The target was a bacterial protein of the TIGR01741 family, or possibly one domain of it.

Target sequence: MEKQINEKMTEIVYKVNDMIPVEWDDLYINFEVDRTLSGGINFFFKYDGEYHYFFYIPRDFGVSKSEFFDEHDKLFGKAQELKKVFIDNELSDWSAGVIHLDENNNLSVDFDYAPWLESDFGPSARTSFFQYKYLGKQPANEKELEQFKAMEAFQREHNSN

Starting design, a helical minibinder of 75 residues: MTPLEQLQAILRSSDDDGINRTAFFVLISLGTKAGRRNARRELQAFLERAEAAGMTDENRNHIRVAKGLLDELDS

Predicted complex (target, then binder):
């Protein structure tokens, strides 16, 4: 069980690393998977002093867009397999998680129990919120700051013990 | 091709970052009722920007696909 979880986490990390065409200094992987295995996966990597959103790898590094998003479909499949291990073994019902891996291969995992996929905080807002919370991005204006504060409260509410 | 299949194709081929990102966000949202509402908002926001930007052949195609998918989500 713990071994299965570690194996699935390792598969996700290796797949993400294979999809990044440059050496990176810091990596955040944000997976979102509900009990129906619906959701998505994002990652952000630090290269040449800046965090890059995975979505722009084809544009920024000249990788085939078609091949890249086919590989992204396979990456999400691995996140679904991780969720299935938790479902099959009646483990905790997280909706999202964050894998952080630094340049020294120090790895941490934080699970998120906030029901983001059932909320009115959409994928644009969730992606921006991740950058704000984990990558130090400043809000573009007061309205965005207020949205981020609401999202922090939403997250805290569902992860408090 | 269905509008959804066309959106998958756009994600994989278009040079327009706006529609590509819209396509991705819509595609990852379709599994829940809330996600379908969020996808509808993403498509509507895209349409507002695209219709304001002017009408190339590619932009007309993107608008047609987005409208088709909105109709599907509303049915």

The site on the target had an aromatic patch formed by Phe54, Phe55, Tyr56 and Phe69, bordered by the charged Arg59, Lys65, Asp70 and Asp73. It also took in Gly40 and the stretch from Leu117 to Ser124. All structures and effects on binding described here were computed, and none was measured. Each design was made by mutating the working design, the best binder up to that point, and was compared with it.

The first design changed asparagine 20 to alanine in helix 2, where the asparagine lay against target Phe55. The modelled interface improved greatly, and the mutation was kept. Ala20 still touched Phe55, while binder Glu42 gained packing against target Ser124 and binder Arg41 lost a hydrogen bond to the backbone of target Asp120. A methyl group probably suited the aromatic ring better than a polar amide, and alanine also favors helices.

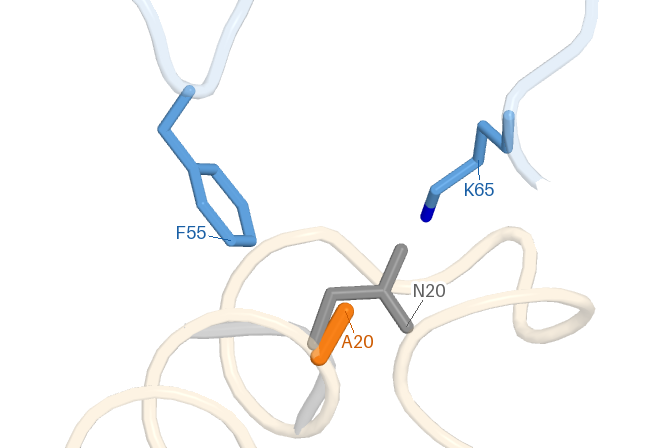
Asparagine 20 to alanine beside target Phe55 and Lys65, with the old side chain gray, the new one orange and target residues blue. Dashes in these pictures mark polar contacts in a single prediction; the description keeps to bonds found in a majority of the models.

Proline 3 to tyrosine in helix 1 was paired with lysine 33 to proline in helix 3. Neither original residue had a steady contact with the target. The pair ranked better and entered the working design. The new residues made no lasting contact either, so the interface did not explain the gain, and neither mutation could be credited alone.

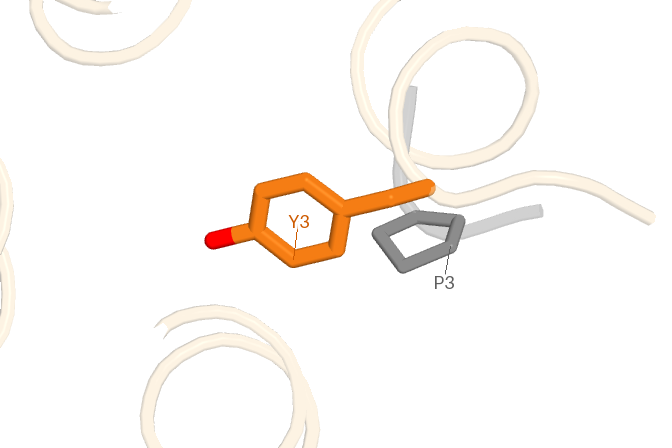
Proline 3 to tyrosine, with no target residue near enough to draw.

Histidine 62 to phenylalanine and glycine 68 to glutamate altered helix 4 positions that did not engage the target. The design ranked worse and was dropped. Both positions stayed out of contact, but binder Ile28 left target Gly40 and binder Thr32 lost its hydrogen bond to the backbone of target Leu117, suggesting an indirect effect on how the binder sat.

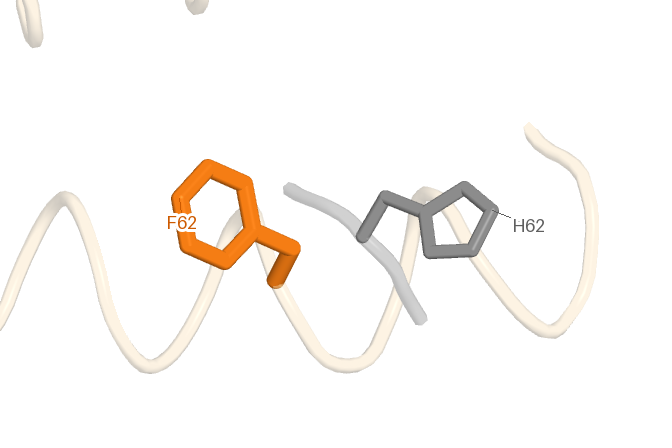
Histidine 62 to phenylalanine, with no target residue in range.

The next design combined alanine 20 to glutamate with asparagine 38 to glutamine. Ala20 had touched target Phe55, while Asn38 in helix 3 had hydrogen-bonded to the backbone of target Ser119 and rested against Asp120 and Gly122. The modelled interaction became much weaker, and the pair was discarded. Gln38 had nevertheless added hydrogen bonds to target Arg126 and the backbones of Trp116 and Leu117. The charge of Glu20 against Phe55 may have outweighed them, although the mutations were not tested separately.

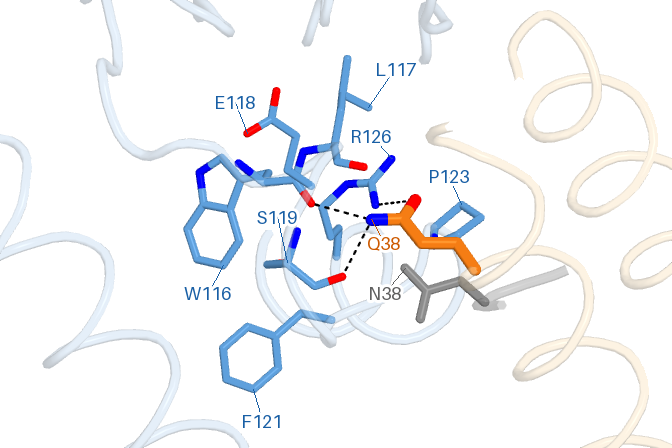
Asparagine 38 to glutamine, with target residues including Trp116, Leu117, Ser119 and Arg126.

Phenylalanine 46 to histidine replaced a helix 3 residue that had no stable partner on the target. The ranking was essentially unchanged, and Phe46 was retained. His46 found no partner either, consistent with a position that contributed little to the interface.

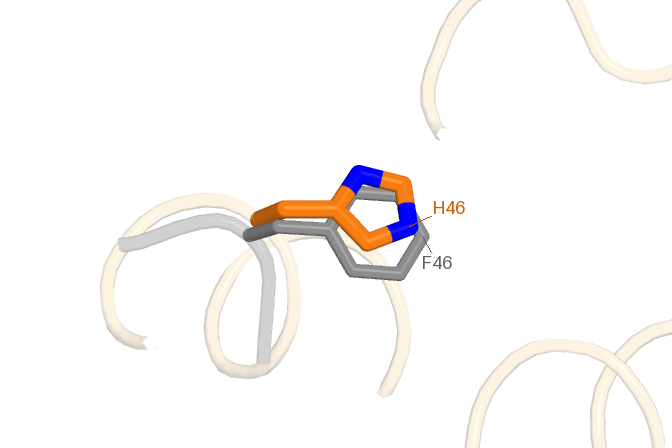
Phenylalanine 46 to histidine, with no target residue close enough to show.

Arginine 21 to methionine, in helix 2, removed a side chain that leaned on target Phe55 and hydrogen-bonded to Tyr56. The mutation was predicted to be tolerated but offered no advantage, so Arg21 stayed. Met21 packed against target Tyr53, Phe55 and Tyr56, and this flexible, nonpolar contact may have made up for the lost hydrogen bond.

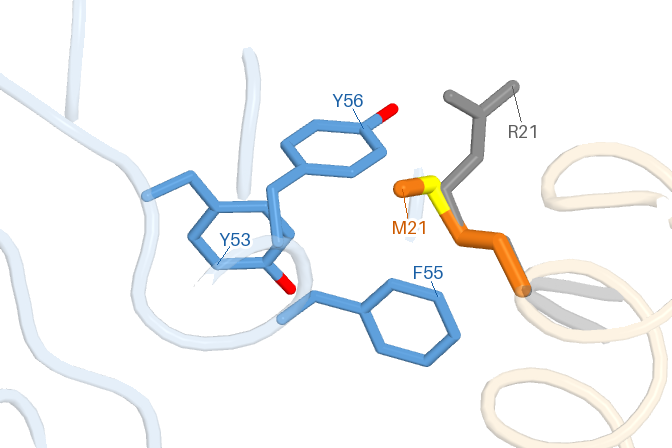
Arginine 21 to methionine beside target Tyr53, Phe55 and Tyr56.

Arginine 12 to glycine followed in helix 1. The arginine had formed salt bridges with target Asp70 and Asp73, touched Ser66 and Phe69, and hydrogen-bonded to the Phe69 backbone. The modelled interface deteriorated sharply, and the mutation was rejected. Gly12 made only a main-chain hydrogen bond with Ser66, and binder Ile28 came away from target Gly40 and Pro123. Lost charge pairing was a likely cause, perhaps compounded by glycine loosening the helix.

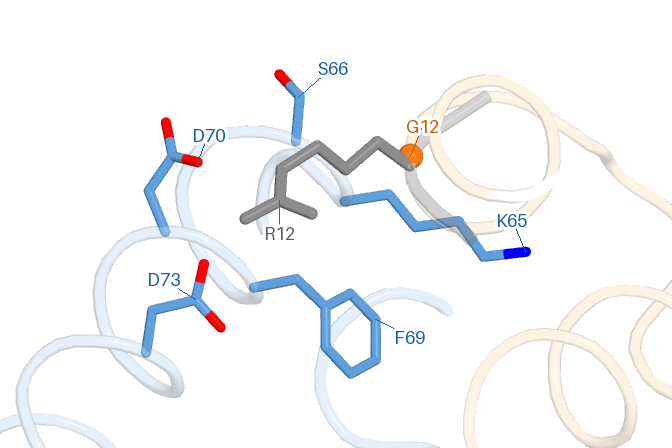
Arginine 12 to glycine with target Lys65, Ser66, Phe69, Asp70 and Asp73.

Arginine 21 to isoleucine again replaced the residue that met target Phe55 and Tyr56. This design was predicted to bind far more weakly and was set aside. Ile21 touched the same target rings as methionine had, so the contacts did not account for the difference. Its branching close to the backbone may have fitted poorly where the longer, more flexible arginine and methionine could adapt.

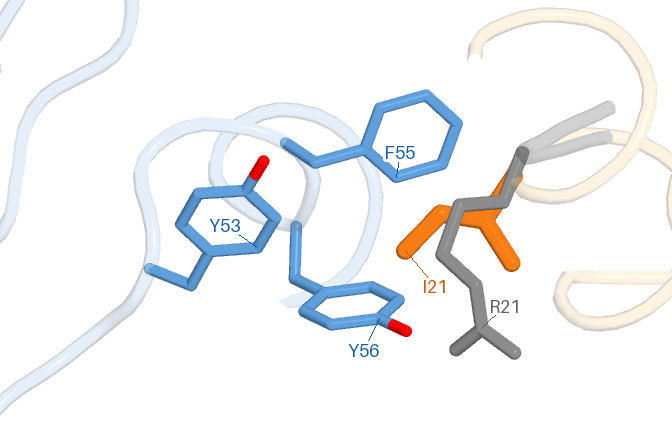
Arginine 21 to isoleucine beside target Tyr53, Phe55 and Tyr56.

Alanine 20 to asparagine restored the starting residue at the position facing target Phe55. It ranked worse, and Ala20 remained. Asn20 still met the ring, which supported the inference that a small, nonpolar side chain mattered more here than the mere presence of a contact.

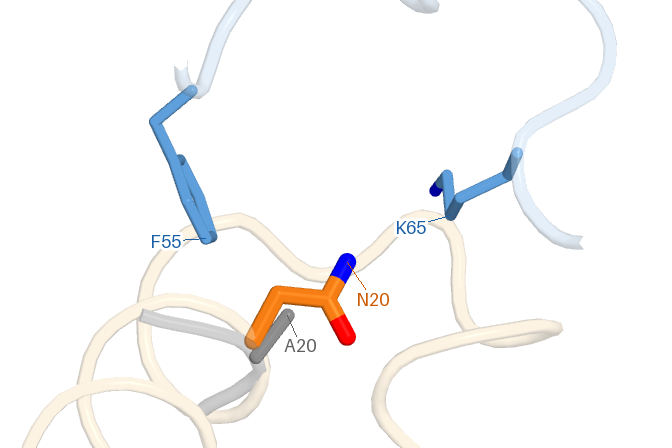
Alanine 20 to asparagine near target Phe55 and Lys65.

Leucine 11 to phenylalanine came with phenylalanine 25 to glutamate. Leu11 in helix 1 had packed against target Phe55 and Phe69, and Phe25 in helix 2 against target Pro123 and Ser124. The combination was predicted to be very damaging and was not adopted. Both new residues kept those partners, but binder Arg12 lost its contact with target Ser66 and its hydrogen bond to Phe69. The bulkier Phe11 may have displaced its neighbor, or Glu25 may have been too polar to cover the proline.

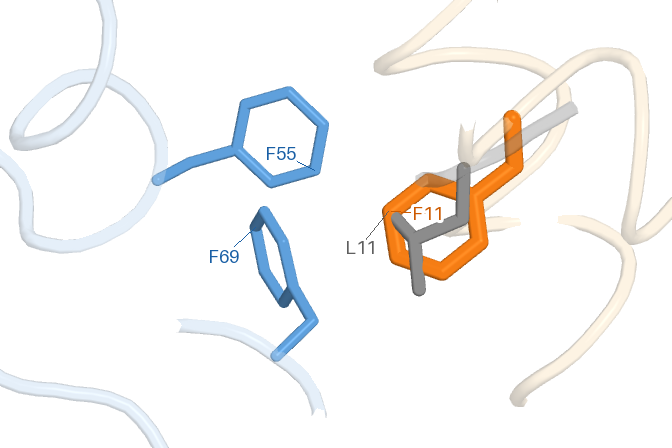
Leucine 11 to phenylalanine with target Phe55 and Phe69.

Another design joined leucine 11 to arginine with asparagine 38 to leucine, replacing the residues that met target Phe55 and Phe69 and the target loop around Ser119, respectively. It ranked far worse, leaving the working design unchanged. Arg11 gave up both rings for a salt bridge with target Asp73, while Leu38 stayed against target Asp120 and Gly122 without the hydrogen bond to Ser119. Either loss could have been responsible.

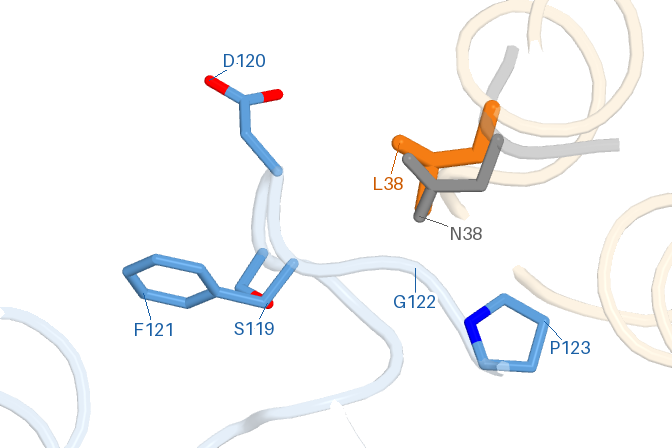
Asparagine 38 to leucine alongside target Ser119 through Pro123.

Arginine 12 to alanine was tested with aspartate 17 to tyrosine. Arg12 had paired with target Asp70 and Asp73, and Asp17 in helix 2 had paired with target Arg59 and touched Tyr56. The modelled interaction weakened greatly, and neither mutation was kept. Ala12 only grazed target Lys65 and Ser66, whereas Tyr17 spread over Phe55, Tyr56, Arg59 and Lys65. The added packing apparently could not replace the salt bridges, in line with the earlier removal of Arg12, though the tyrosine's own effect remained unknown.

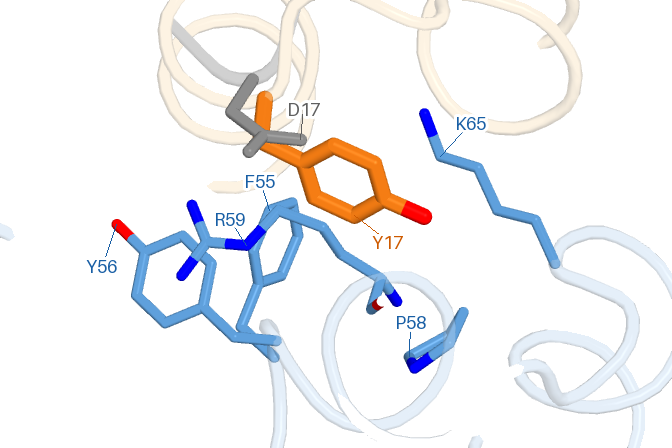
Aspartate 17 to tyrosine with target Phe55, Tyr56, Pro58, Arg59 and Lys65.

Glutamate 42 to arginine reversed the charge of a helix 3 residue that touched target Pro123 and Ser124 and hydrogen-bonded to the Ser124 backbone. The modelled interface deteriorated, so Glu42 was retained. Arg42 scarcely reached either residue, and binder Asn38 lost its hold on target Ser119 and Asp120. The carboxylate probably accepted a hydrogen bond from the backbone amide, which an arginine side chain cannot do.

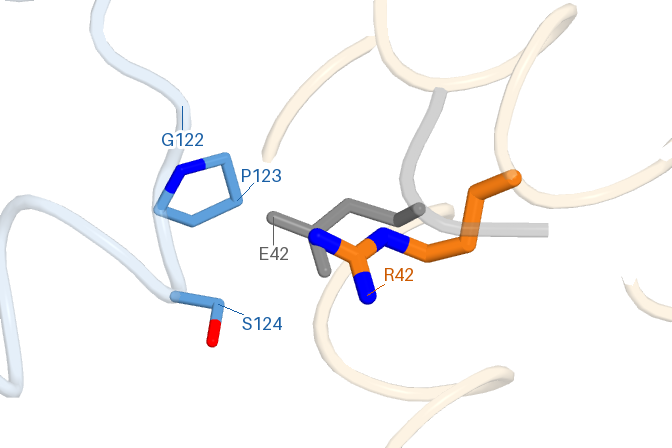
Glutamate 42 to arginine near target Gly122, Pro123 and Ser124.

Phenylalanine 25 to glutamine was combined with glycine 31 to proline. Phe25 had covered target Pro123 and Ser124, and Gly31, in a loop, had brushed target Ser38. Predicted binding was much weaker, and the design was dropped. Gln25 kept the same partners and Pro31 settled against Ser38, but binder Ile28 and Thr32 lost their links to target Gly40 and Leu117, respectively. A polar residue at position 25 may again have been costly, or proline may have distorted the loop.

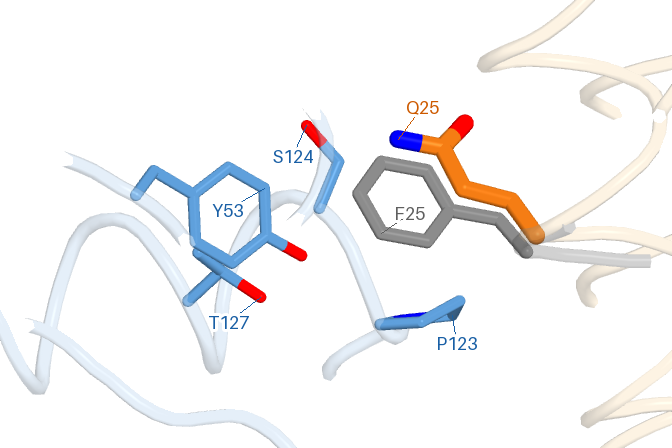
Phenylalanine 25 to glutamine with target Tyr53, Pro123, Ser124 and Thr127.

Glycine 18 to alanine in helix 2 and lysine 67 to glutamate in helix 4 changed residues with no persistent target contact. The pair was predicted to be advantageous and was carried forward. Neither new residue engaged the target. Alanine may have steadied the helix that bore much of the interface, but its share of the gain was not isolated.

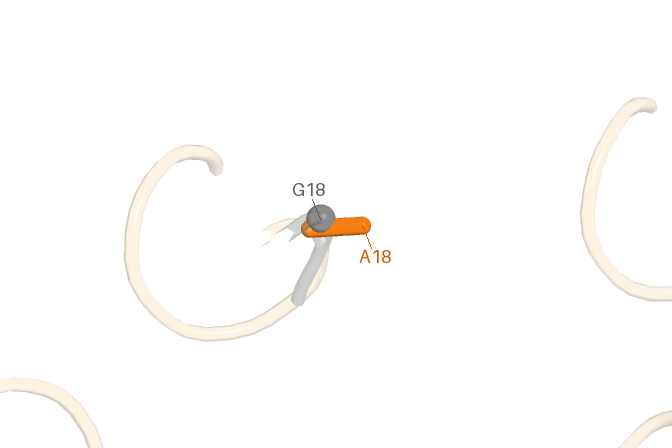
Glycine 18 to alanine, with no target residue near enough to draw.

Isoleucine 28 to valine shortened a helix 2 side chain that rested on target Gly40 and Pro123. The design ranked far worse and was rejected. Val28 only skimmed target Gly39 and Pro123, and binder Glu42 lost its packing against target Ser124. The Gly40 contact had also vanished in the tolerated Met21 design, so poorer filling of the space beside Pro123 was the likelier cause.

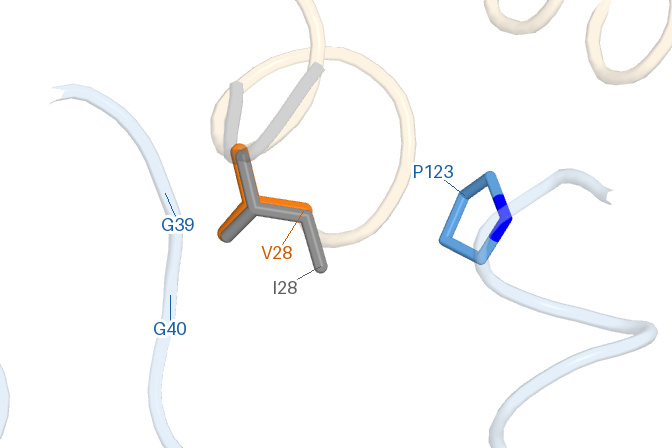
Isoleucine 28 to valine with target Gly39, Gly40 and Pro123.

The best design overall carried proline 3 to tyrosine, glycine 18 to alanine, asparagine 20 to alanine, lysine 33 to proline and lysine 67 to glutamate. It ranked far better than the start, and its interface was predicted with confidence.

Final sequence: MTYLEQLQAILRSSDDDAIARTAFFVLISLGTPAGRRNARRELQAFLERAEAAGMTDENRNHIRVAEGLLDELDS

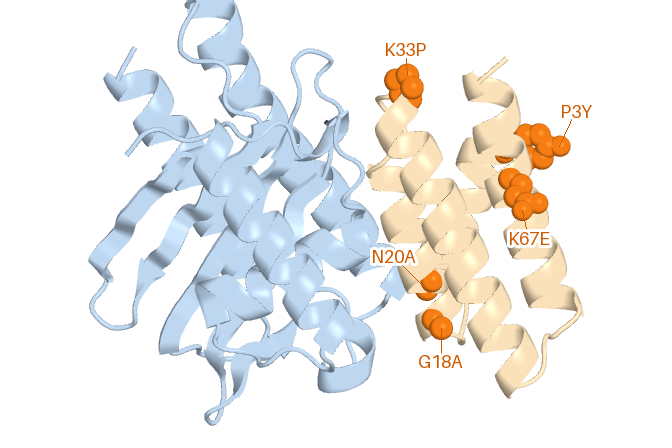
The final complex, with the target pale blue, the binder pale orange and side chains that differ from the start as orange spheres.

Over the target's aromatic patch, the predictions favored a small, nonpolar alanine at binder position 20 and a long, flexible arginine or methionine at 21. Binder Leu11 and Phe24 completed this cover, although Leu11 was changed only in pairs and Phe24 never. At the charged border, they favored binder Arg12 against target Asp70 and Asp73, with binder Asp17 facing target Arg59 and Lys65. Around target Pro123, they favored the full length of binder Ile28 and a hydrogen-bond acceptor such as Glu42, while support for an aromatic Phe25 and a short, polar Asn38 came only from paired mutations. They disfavored polar residues at position 20, isoleucine at 21, shortening at 12 or 28, and charge reversal at 42. Extra contacts did not ensure a better modelled interface, and positions outside it could shift the ranking in either direction.